User: A tryptophan on a helix stands out at this site on a lipocalin from Paracoccaceae. How does a 67-residue minibinder sit against it?

Target: MKNLILSTFLLLTACTPAPQQVPTFRNKTAPITSIALFDATKFSGSWQVVASYQQQLCALDVALVKPDRLNWAEYKCAGSIDRMEALITGPGRFSPEAGLHKAQSHWVMWVDQSYRTAVIGTPGGEFGMILNRGHDIAADRMKAAREILAWNGYDLAALVLREHD

Starting binder: MDVKEVLERAKKRAEKFEAPKFTDYEKFRKFIEVMKRANGGMTVLEIVLNYKPVVTEEELEKMEKEE

Predicted starting complex, target first:
């Protein structure tokens, strides 16, 4: 009789729906780094998404508006624009307040010395993208950006190149 | 700027945000190789100042000598 009651209880718990887990694209046991000498003014302006793990975002416009705040405009590939603020939580670390990226800590893992190409990820690995000022990224910078993602534990096989059209 | 000064500045920045530790010297060495290719002309000490790897003074001195 005791074993029958326990079996019934286990069946009831098996029917409870679990929350959907957001996929991760990085091995979280790998170390992750981010830029410590970050210039949010130089990072401001327009960025094209030239590769990513999430494909809804085609471009990003960023502007430093307060010491702890960025204006963050997401240009969706479908044509809509979502405008919000992102909280600056440290050098090259910020959290958009809305949209697909809400509540995710974004880390600038690399930006080149002229702020023309950048790699952004999240410690949880839910998001990752390569940003460039124009649609066309030089092959040596794409190679460097991919190596940065790989060193930070991202799965390069899942990375998708952005089409131009 | 010498190794001790670079590490002191990097330590102060690490105290202000979470930085993962490197698990071994070969991962640190690979990071430096990648960053040098990505940032042409940047020295090991400049990379450590710009990025927050948590490394020992011995590891950094060894890497600098290999440069």
């Amino acid at each position: 009789m005791k074993n029958l009651i326990l079996s019934t209880f286990l069946l009831l718990t098996a029917c409870t729906p679990a929350p959907q887990q957001v996929p991760t694209f990085r091995n979280k046991t790998a170390p992750i780094t981010s830029i410590a000498l970050f210039d949010a003014t130089k990072f401001s302006g327009s960025w094209q998404v030239v590769a990513s793990y999430q494909q809804q975002l085609c471009a990003l416009d960023v502007a430093l508006v307060k010491p702890d705040r960025l204006n963050w405009a997401e240009y969706k590939c479908a044509g809509s624009i979502d405008r919000m603020e992102a909280l600056i939580t440290g050098p090259g670390r910020f959290s958009p307040e809305a949209g697909l990226h809400k509540a995710q800590s974004h880390w600038v893992m690399w930006v080149d010395q002229s702020y023309r190409t950048a790699v952004i990820g999240t410690p949880g690995g839910e998001f990752g993208m390569i940003l460039n000022r124009g649609h066309d990224i030089a092959a040596d910078r794409m190679k460097a950006a991919r190596e940065i993602l790989a060193w930070n534990g991202y799965d390069l096989a899942a990375l998708v190149l952005r089409e131009h059209d | 700027m010498d190794v001790k000064e670079v590490l002191e500045r990097a330590k102060k920045r690490a105290e202000k945000f979470e930085a993962p530790k490197f698990t071994d010297y070969e991962k640190f060495r690979k990071f430096i190789e990648v960053m040098k290719r990505a940032n042409g002309g940047m020295t090991v000490l400049e990379i450590v100042l710009n990025y927050k790897p948590v490394v020992t003074e011995e590891e950094l001195e060894k890497m600098e000598k290999e440069e």

Model: The structures here are predicted, and every binding outcome is inferred from them, not measured. That tryptophan, the target's Trp151, meets binder Phe22 and Phe31. The binder's second helix also reaches target Trp110, Glu147 and Ile148, while its third helix lies along the target loop from Ser34 to Leu37. Each trial changes the parent, meaning the best binder so far, and is compared with it.

User: What does V34F do in the second helix?

Model: It is computed to be unfavorable. Binder Val34 rests against target Glu147 and Ile148, and with phenylalanine the binder cannot be placed reliably. The ring may be too bulky there.

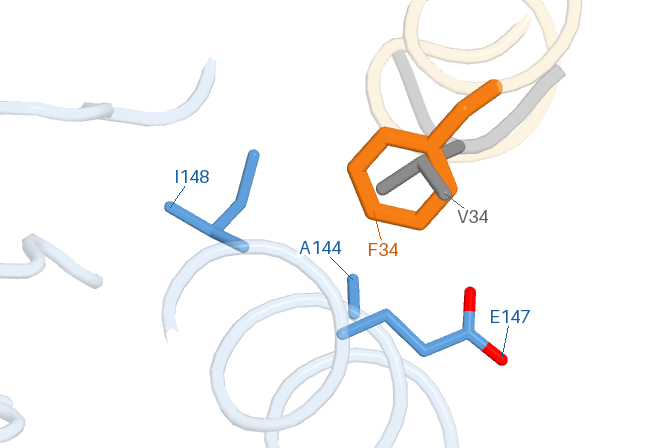
V34F is shown with the old side chain gray, the new one orange, and target Ala144, Glu147 and Ile148 blue. Throughout, dashed lines are the polar contacts of just the one model drawn; only those that persist from model to model count as bonds in the text.

User: And K52A, in the loop after the third helix?

Model: This change is computed to be strongly favorable, and it enters the parent. Binder Lys52 lies against target Ala36, which alanine only grazes, while binder Ala38 gains contact with target Ile148. Removing a long, charged chain may let the binder settle better, though the contacts hardly explain so large an effect.

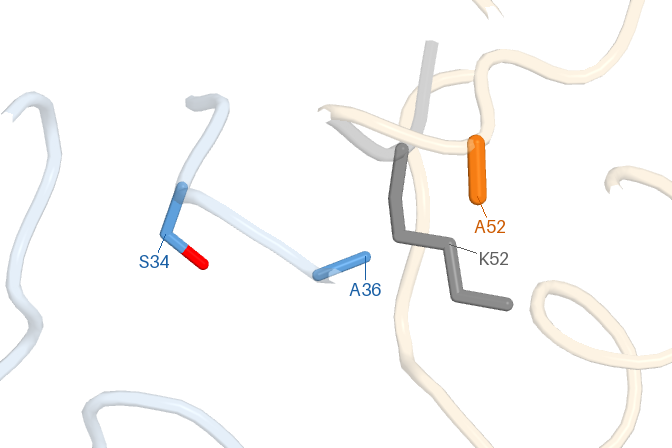
K52A appears beside target Ser34 and Ala36.

User: How does F31V fare in the second helix?

Model: It is computed to be strongly unfavorable. Binder Phe31 touches target Thr33 and Trp151, whereas the valine variant has no dependable binding arrangement. Valine is probably too short to replace the ring's broad contact with the tryptophan.

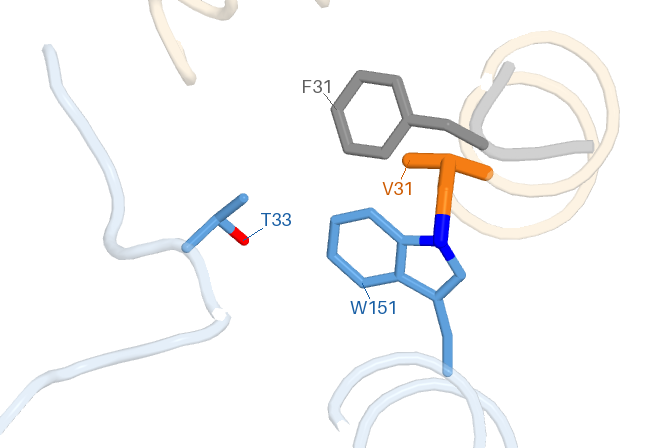
F31V is drawn with target Thr33 and Trp151.

User: What about F17N, in the loop after the first helix?

Model: Asparagine is computed to be unfavorable. Binder Phe17 spans target Ser34, Ile35, Ala36, Pro91 and Arg93, and the small polar replacement holds on to none of them. Binder Tyr51 picks up target Trp110, apparently without making up the loss.

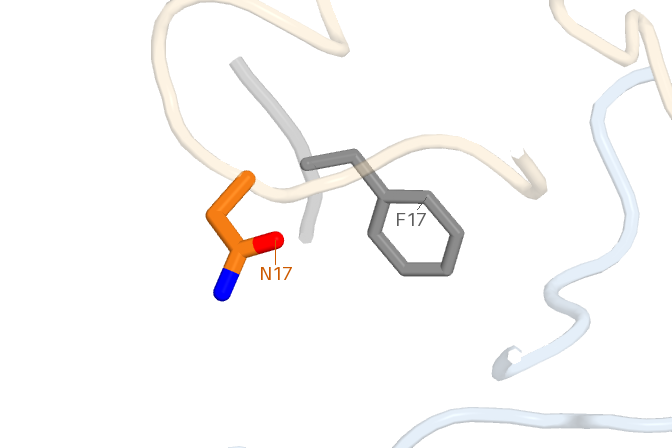
F17N is shown with the old binder overlaid on the new pose and no target residue near enough to draw.

User: What happens with V34Q?

Model: The change is computed to be unfavorable. In this parent, binder Val34 touches target Glu147; glutamine keeps that contact and adds Trp151. Its extra reach may come at the cost of crowding or of partly burying a polar amide.

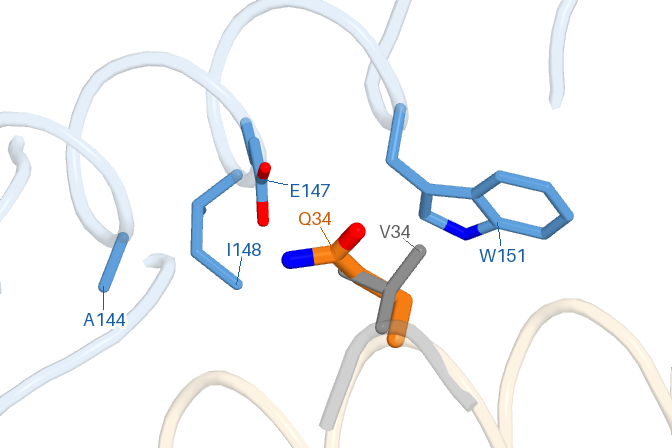
V34Q sits among target Ala144, Glu147, Ile148 and Trp151.

User: And next door, M35Y?

Model: Tyrosine is computed to be favorable and is carried forward. Binder Met35 touches only target Ile148. Tyrosine also meets target Thr33, Trp110 and Trp151, and hydrogen-bonds to Asn152 and the Met109 backbone, suggesting that its ring fills a space methionine leaves open. Elsewhere, binder Tyr51 gains target Thr33, and binder Phe17 loses target Pro91.

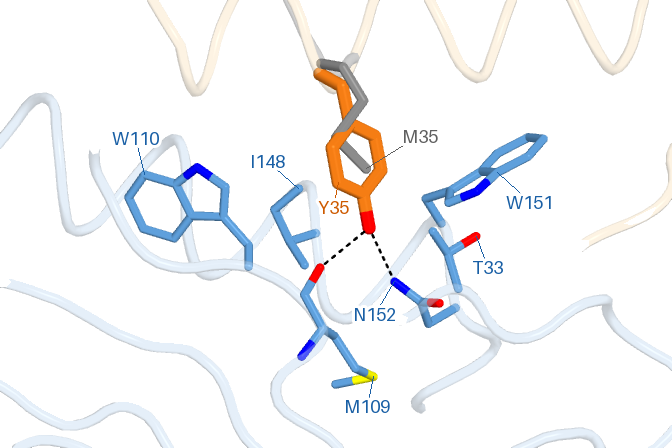
M35Y is shown with target Thr33, Met109, Trp110, Ile148, Trp151 and Asn152.

User: How does Y35H compare?

Model: It is computed to be about neutral, so tyrosine stays. Histidine retains target Ile148 and Trp151 but gives up the other contacts, including the hydrogen bonds. A flat ring reaching Trp151 may therefore matter more than those bonds.

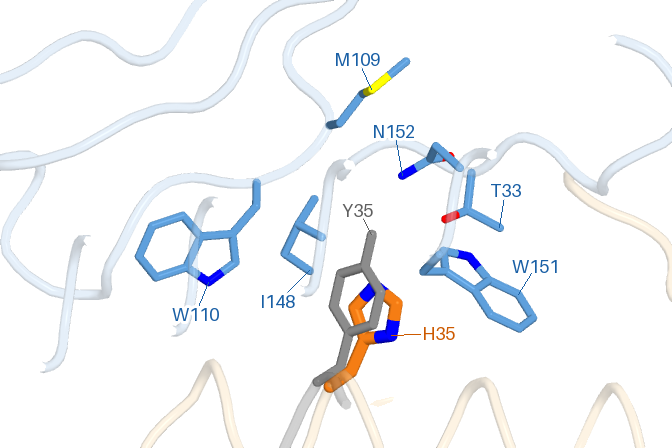
Y35H appears with target Thr33, Met109, Trp110, Ile148, Trp151 and Asn152.

User: And Y35L?

Model: Leucine is computed to be unfavorable. Of tyrosine's target partners it keeps only Ile148, while binder Ala38 and Tyr51 lose target Ile148 and Thr33, respectively. Like methionine, leucine is nonpolar but misses Trp151, which supports a preference for an aromatic ring.

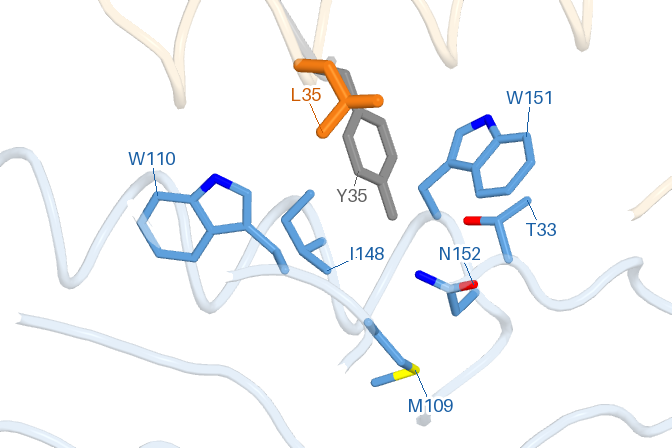
Y35L is drawn among target Thr33, Met109, Trp110, Ile148, Trp151 and Asn152.

User: What does K27R do, earlier in that helix?

Model: The swap is computed to make little difference and is not kept. Binder Lys27 skims target Trp151, and arginine only brushes Ala30, Pro31 and Trp151. Both are positively charged, and neither engages firmly.

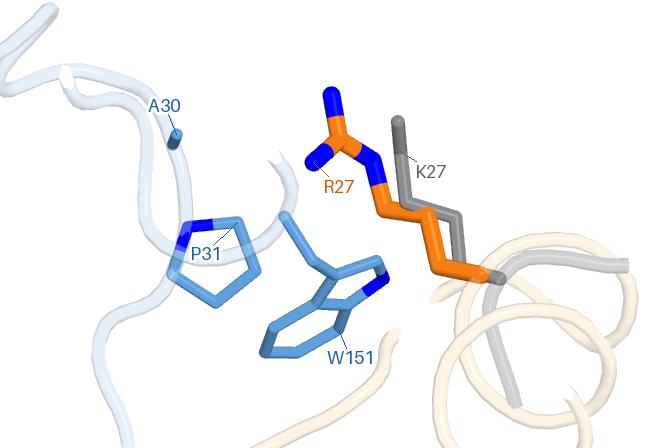
K27R lies near target Ala30, Pro31 and Trp151.

User: What about N39Y, in the loop after the second helix?

Model: This trial is computed to be neutral, leaving the parent as it is. Binder Asn39 hydrogen-bonds to target Trp110; tyrosine instead lies against Trp110, Asp112 and Gln113 and bonds to the Val111 backbone. Other contacts rearrange too, with binder Tyr35 and Tyr51 trading packing for hydrogen bonds, so gains and losses may cancel.

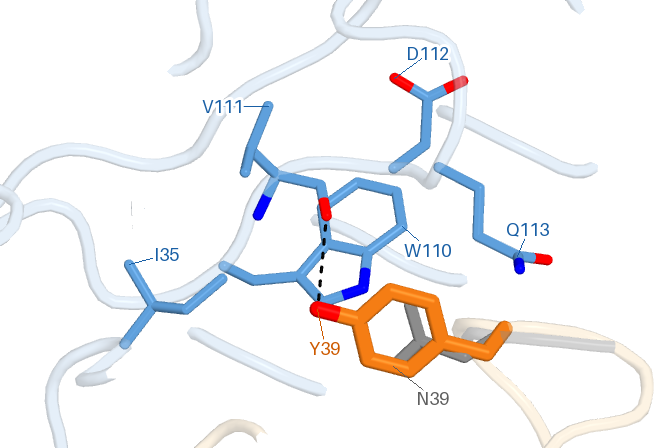
N39Y is shown beside target Ile35, Trp110, Val111, Asp112 and Gln113.

User: How does V34Y turn out?

Model: It is computed to be unfavorable. Binder Val34 now meets target Glu147, Ile148 and Trp151, but tyrosine keeps only Trp151. Phenylalanine, glutamine and tyrosine are all larger than valine, so this spot against the target helix seems to suit a compact side chain.

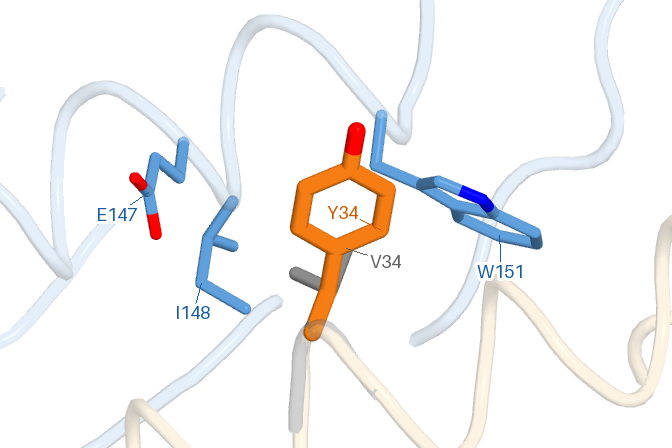
V34Y appears with target Glu147, Ile148 and Trp151.

User: And R13F, in the first helix?

Model: Computed to be favorable, this change joins the parent. Binder Arg13 touches target Leu37, whereas phenylalanine settles against Ala36 and Pro91, nonpolar residues that plausibly suit a ring better than a charge. Binder Phe17 shifts from target Ala36 and Arg93 to Gly90 and Pro91, and binder Glu18 gains target Trp107, so neighbors may contribute. Binder Val34 loses target Ile148.

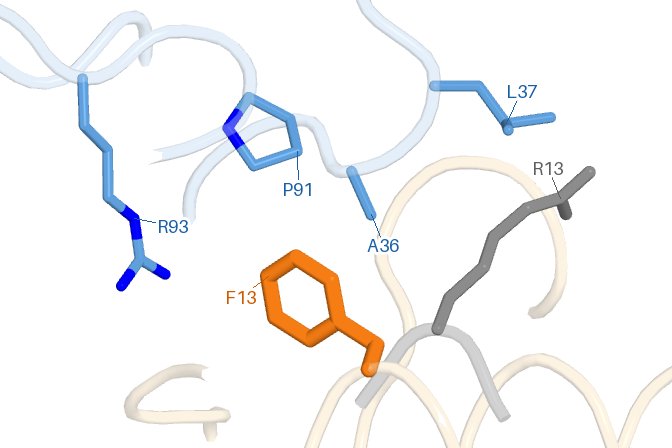
R13F is drawn with target Ala36, Leu37, Pro91 and Arg93.

User: What comes of the loop change G40K?

Model: Its effect is computed to be negligible, and glycine remains. Either residue hydrogen-bonds to target Gln113 through the binder's backbone, an interaction that needs no side chain.

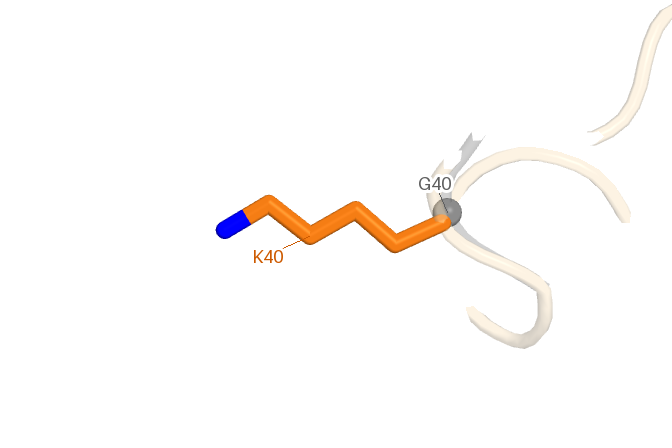
G40K is shown with no target residue close enough to draw.

User: And K30E, reversing a charge on the second helix?

Model: The reversal is computed to be neutral and is not adopted. Lysine and glutamate both lean on target Trp151, probably through their carbon stems, so charge seems unimportant. Nearby contacts shuffle, with the backbone bond to target Gln113 passing from binder Gly40 to Asn39.

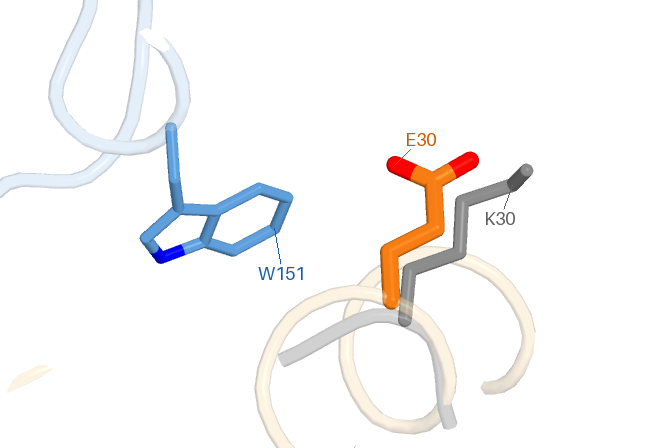
K30E sits beside target Trp151.

User: What does F17L do?

Model: It is computed to be unfavorable. Binder Phe17 covers target Gly90 and Pro91, while leucine touches Arg93 instead. Taken with asparagine's result, this suggests that the target loop prefers a broad, flat ring.

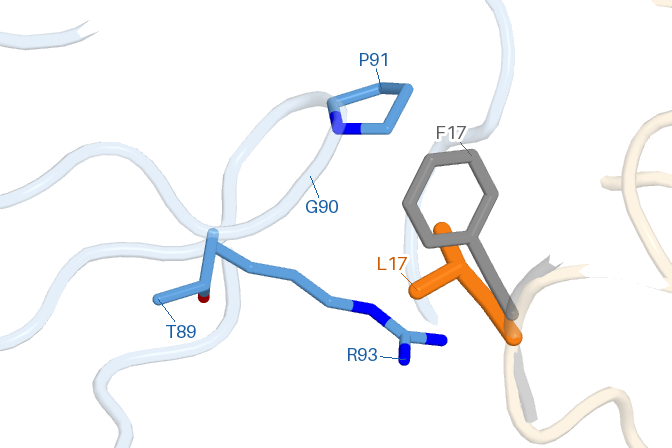
F17L appears with target Thr89, Gly90, Pro91 and Arg93.

User: How about P20V, in the same binder loop?

Model: Valine is computed to be on a par with proline, which stays. Both touch target Thr33, so proline's rigidity seems dispensable. Binder Phe22 loses target Pro31 and binder Tyr51 loses target Thr33, at no evident cost.

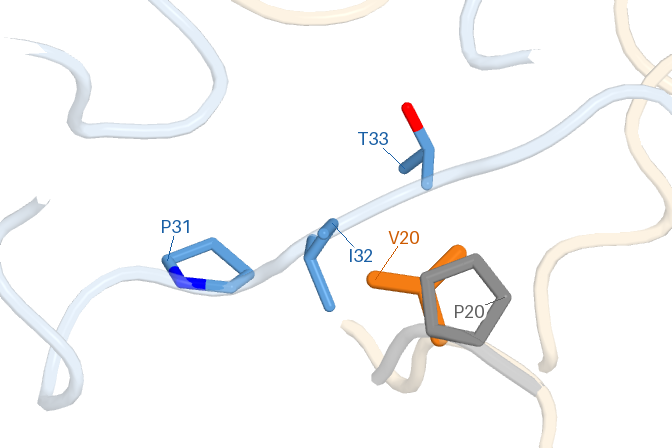
P20V is drawn near target Pro31, Ile32 and Thr33.

User: And F17Y?

Model: This change is computed to be neutral, so the parent keeps phenylalanine. Tyrosine covers the same target Gly90 and Pro91, consistent with the ring being what matters. Binder Tyr35 gains target Trp110, while binder Phe22 loses target Pro31.

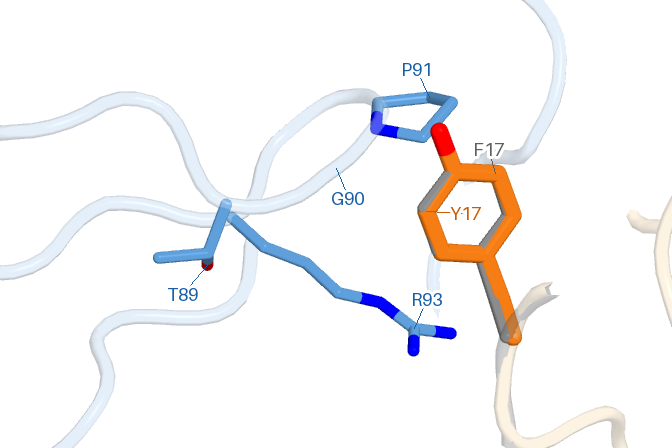
F17Y is shown with target Thr89, Gly90, Pro91 and Arg93.

User: What happens with E18I?

Model: No real difference is computed, and glutamate stays. Both residues touch target Trp107 and hydrogen-bond to target Arg93 through their own backbone, which may explain why losing the charge matters little.

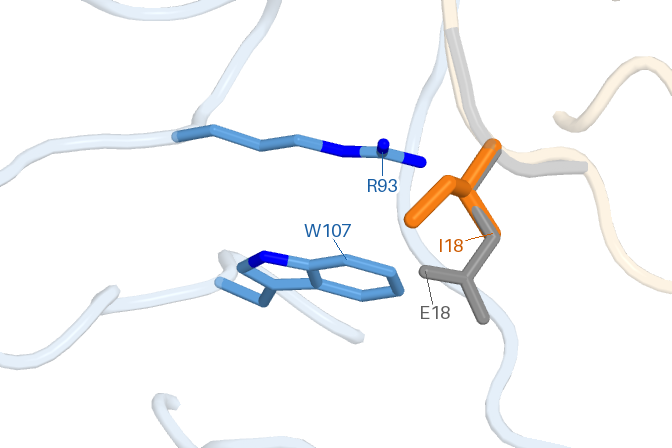
E18I lies beside target Arg93 and Trp107.

User: And K21R, further along that loop?

Model: It is computed to be neutral and is left out. Lysine and arginine each make only glancing contact with target Pro31, suggesting a position at the fringe of the interface.

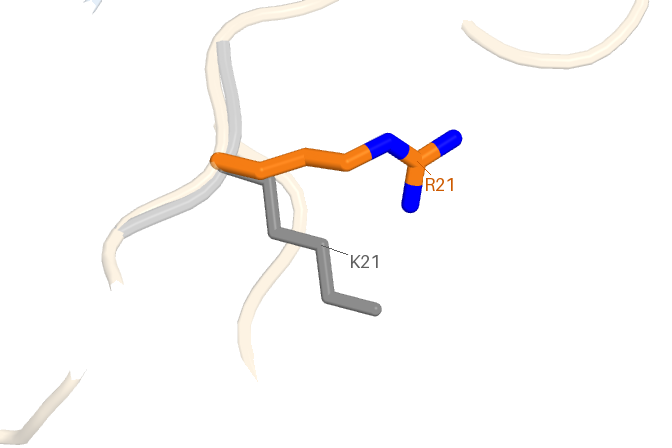
K21R appears with no target residue near enough to be drawn.

User: Which design ranks best overall?

Model: The binder carrying R13F, M35Y and K52A. Together these changes are computed to be strongly favorable relative to the start, and the interface is predicted with confidence.

Final binder: MDVKEVLERAKKFAEKFEAPKFTDYEKFRKFIEVYKRANGGMTVLEIVLNYAPVVTEEELEKMEKEE

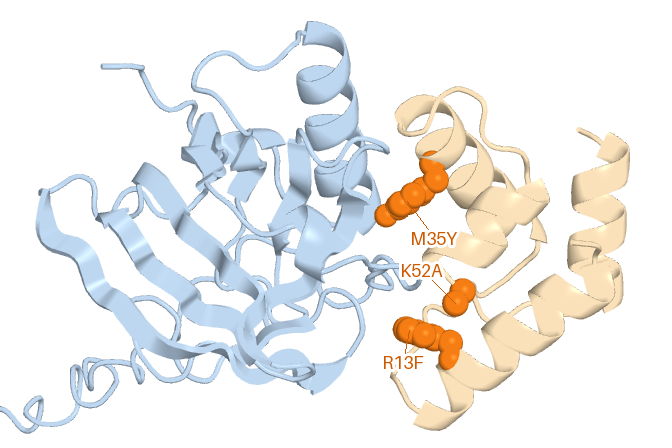
The whole final complex shows the target in pale blue, the binder in pale orange, and side chains that differ from the start as orange spheres.

User: What does this target want from a binder?

Model: The predictions favor aromatic rings around target Trp151: phenylalanine at binder position 31 and tyrosine or histidine at 35, with a compact valine at 34. Near target Pro91, they favor phenylalanine at binder position 13 and phenylalanine or tyrosine at 17. Beside target Ala36, they strongly prefer alanine to lysine at binder position 52.

The modelled interface also includes a salt bridge from binder Arg37 to target Glu147 and backbone pairing of binder Asn50 with target Ala36 and Leu37, though no trial tests either. Binder positions 18, 20, 21, 27, 30, 39 and 40 tolerate the replacements tried without predicted gain.

The predictions argue against enlarging binder Val34, shrinking Phe31, or giving up the ring at position 17 or 35, even for a side chain as nonpolar as leucine.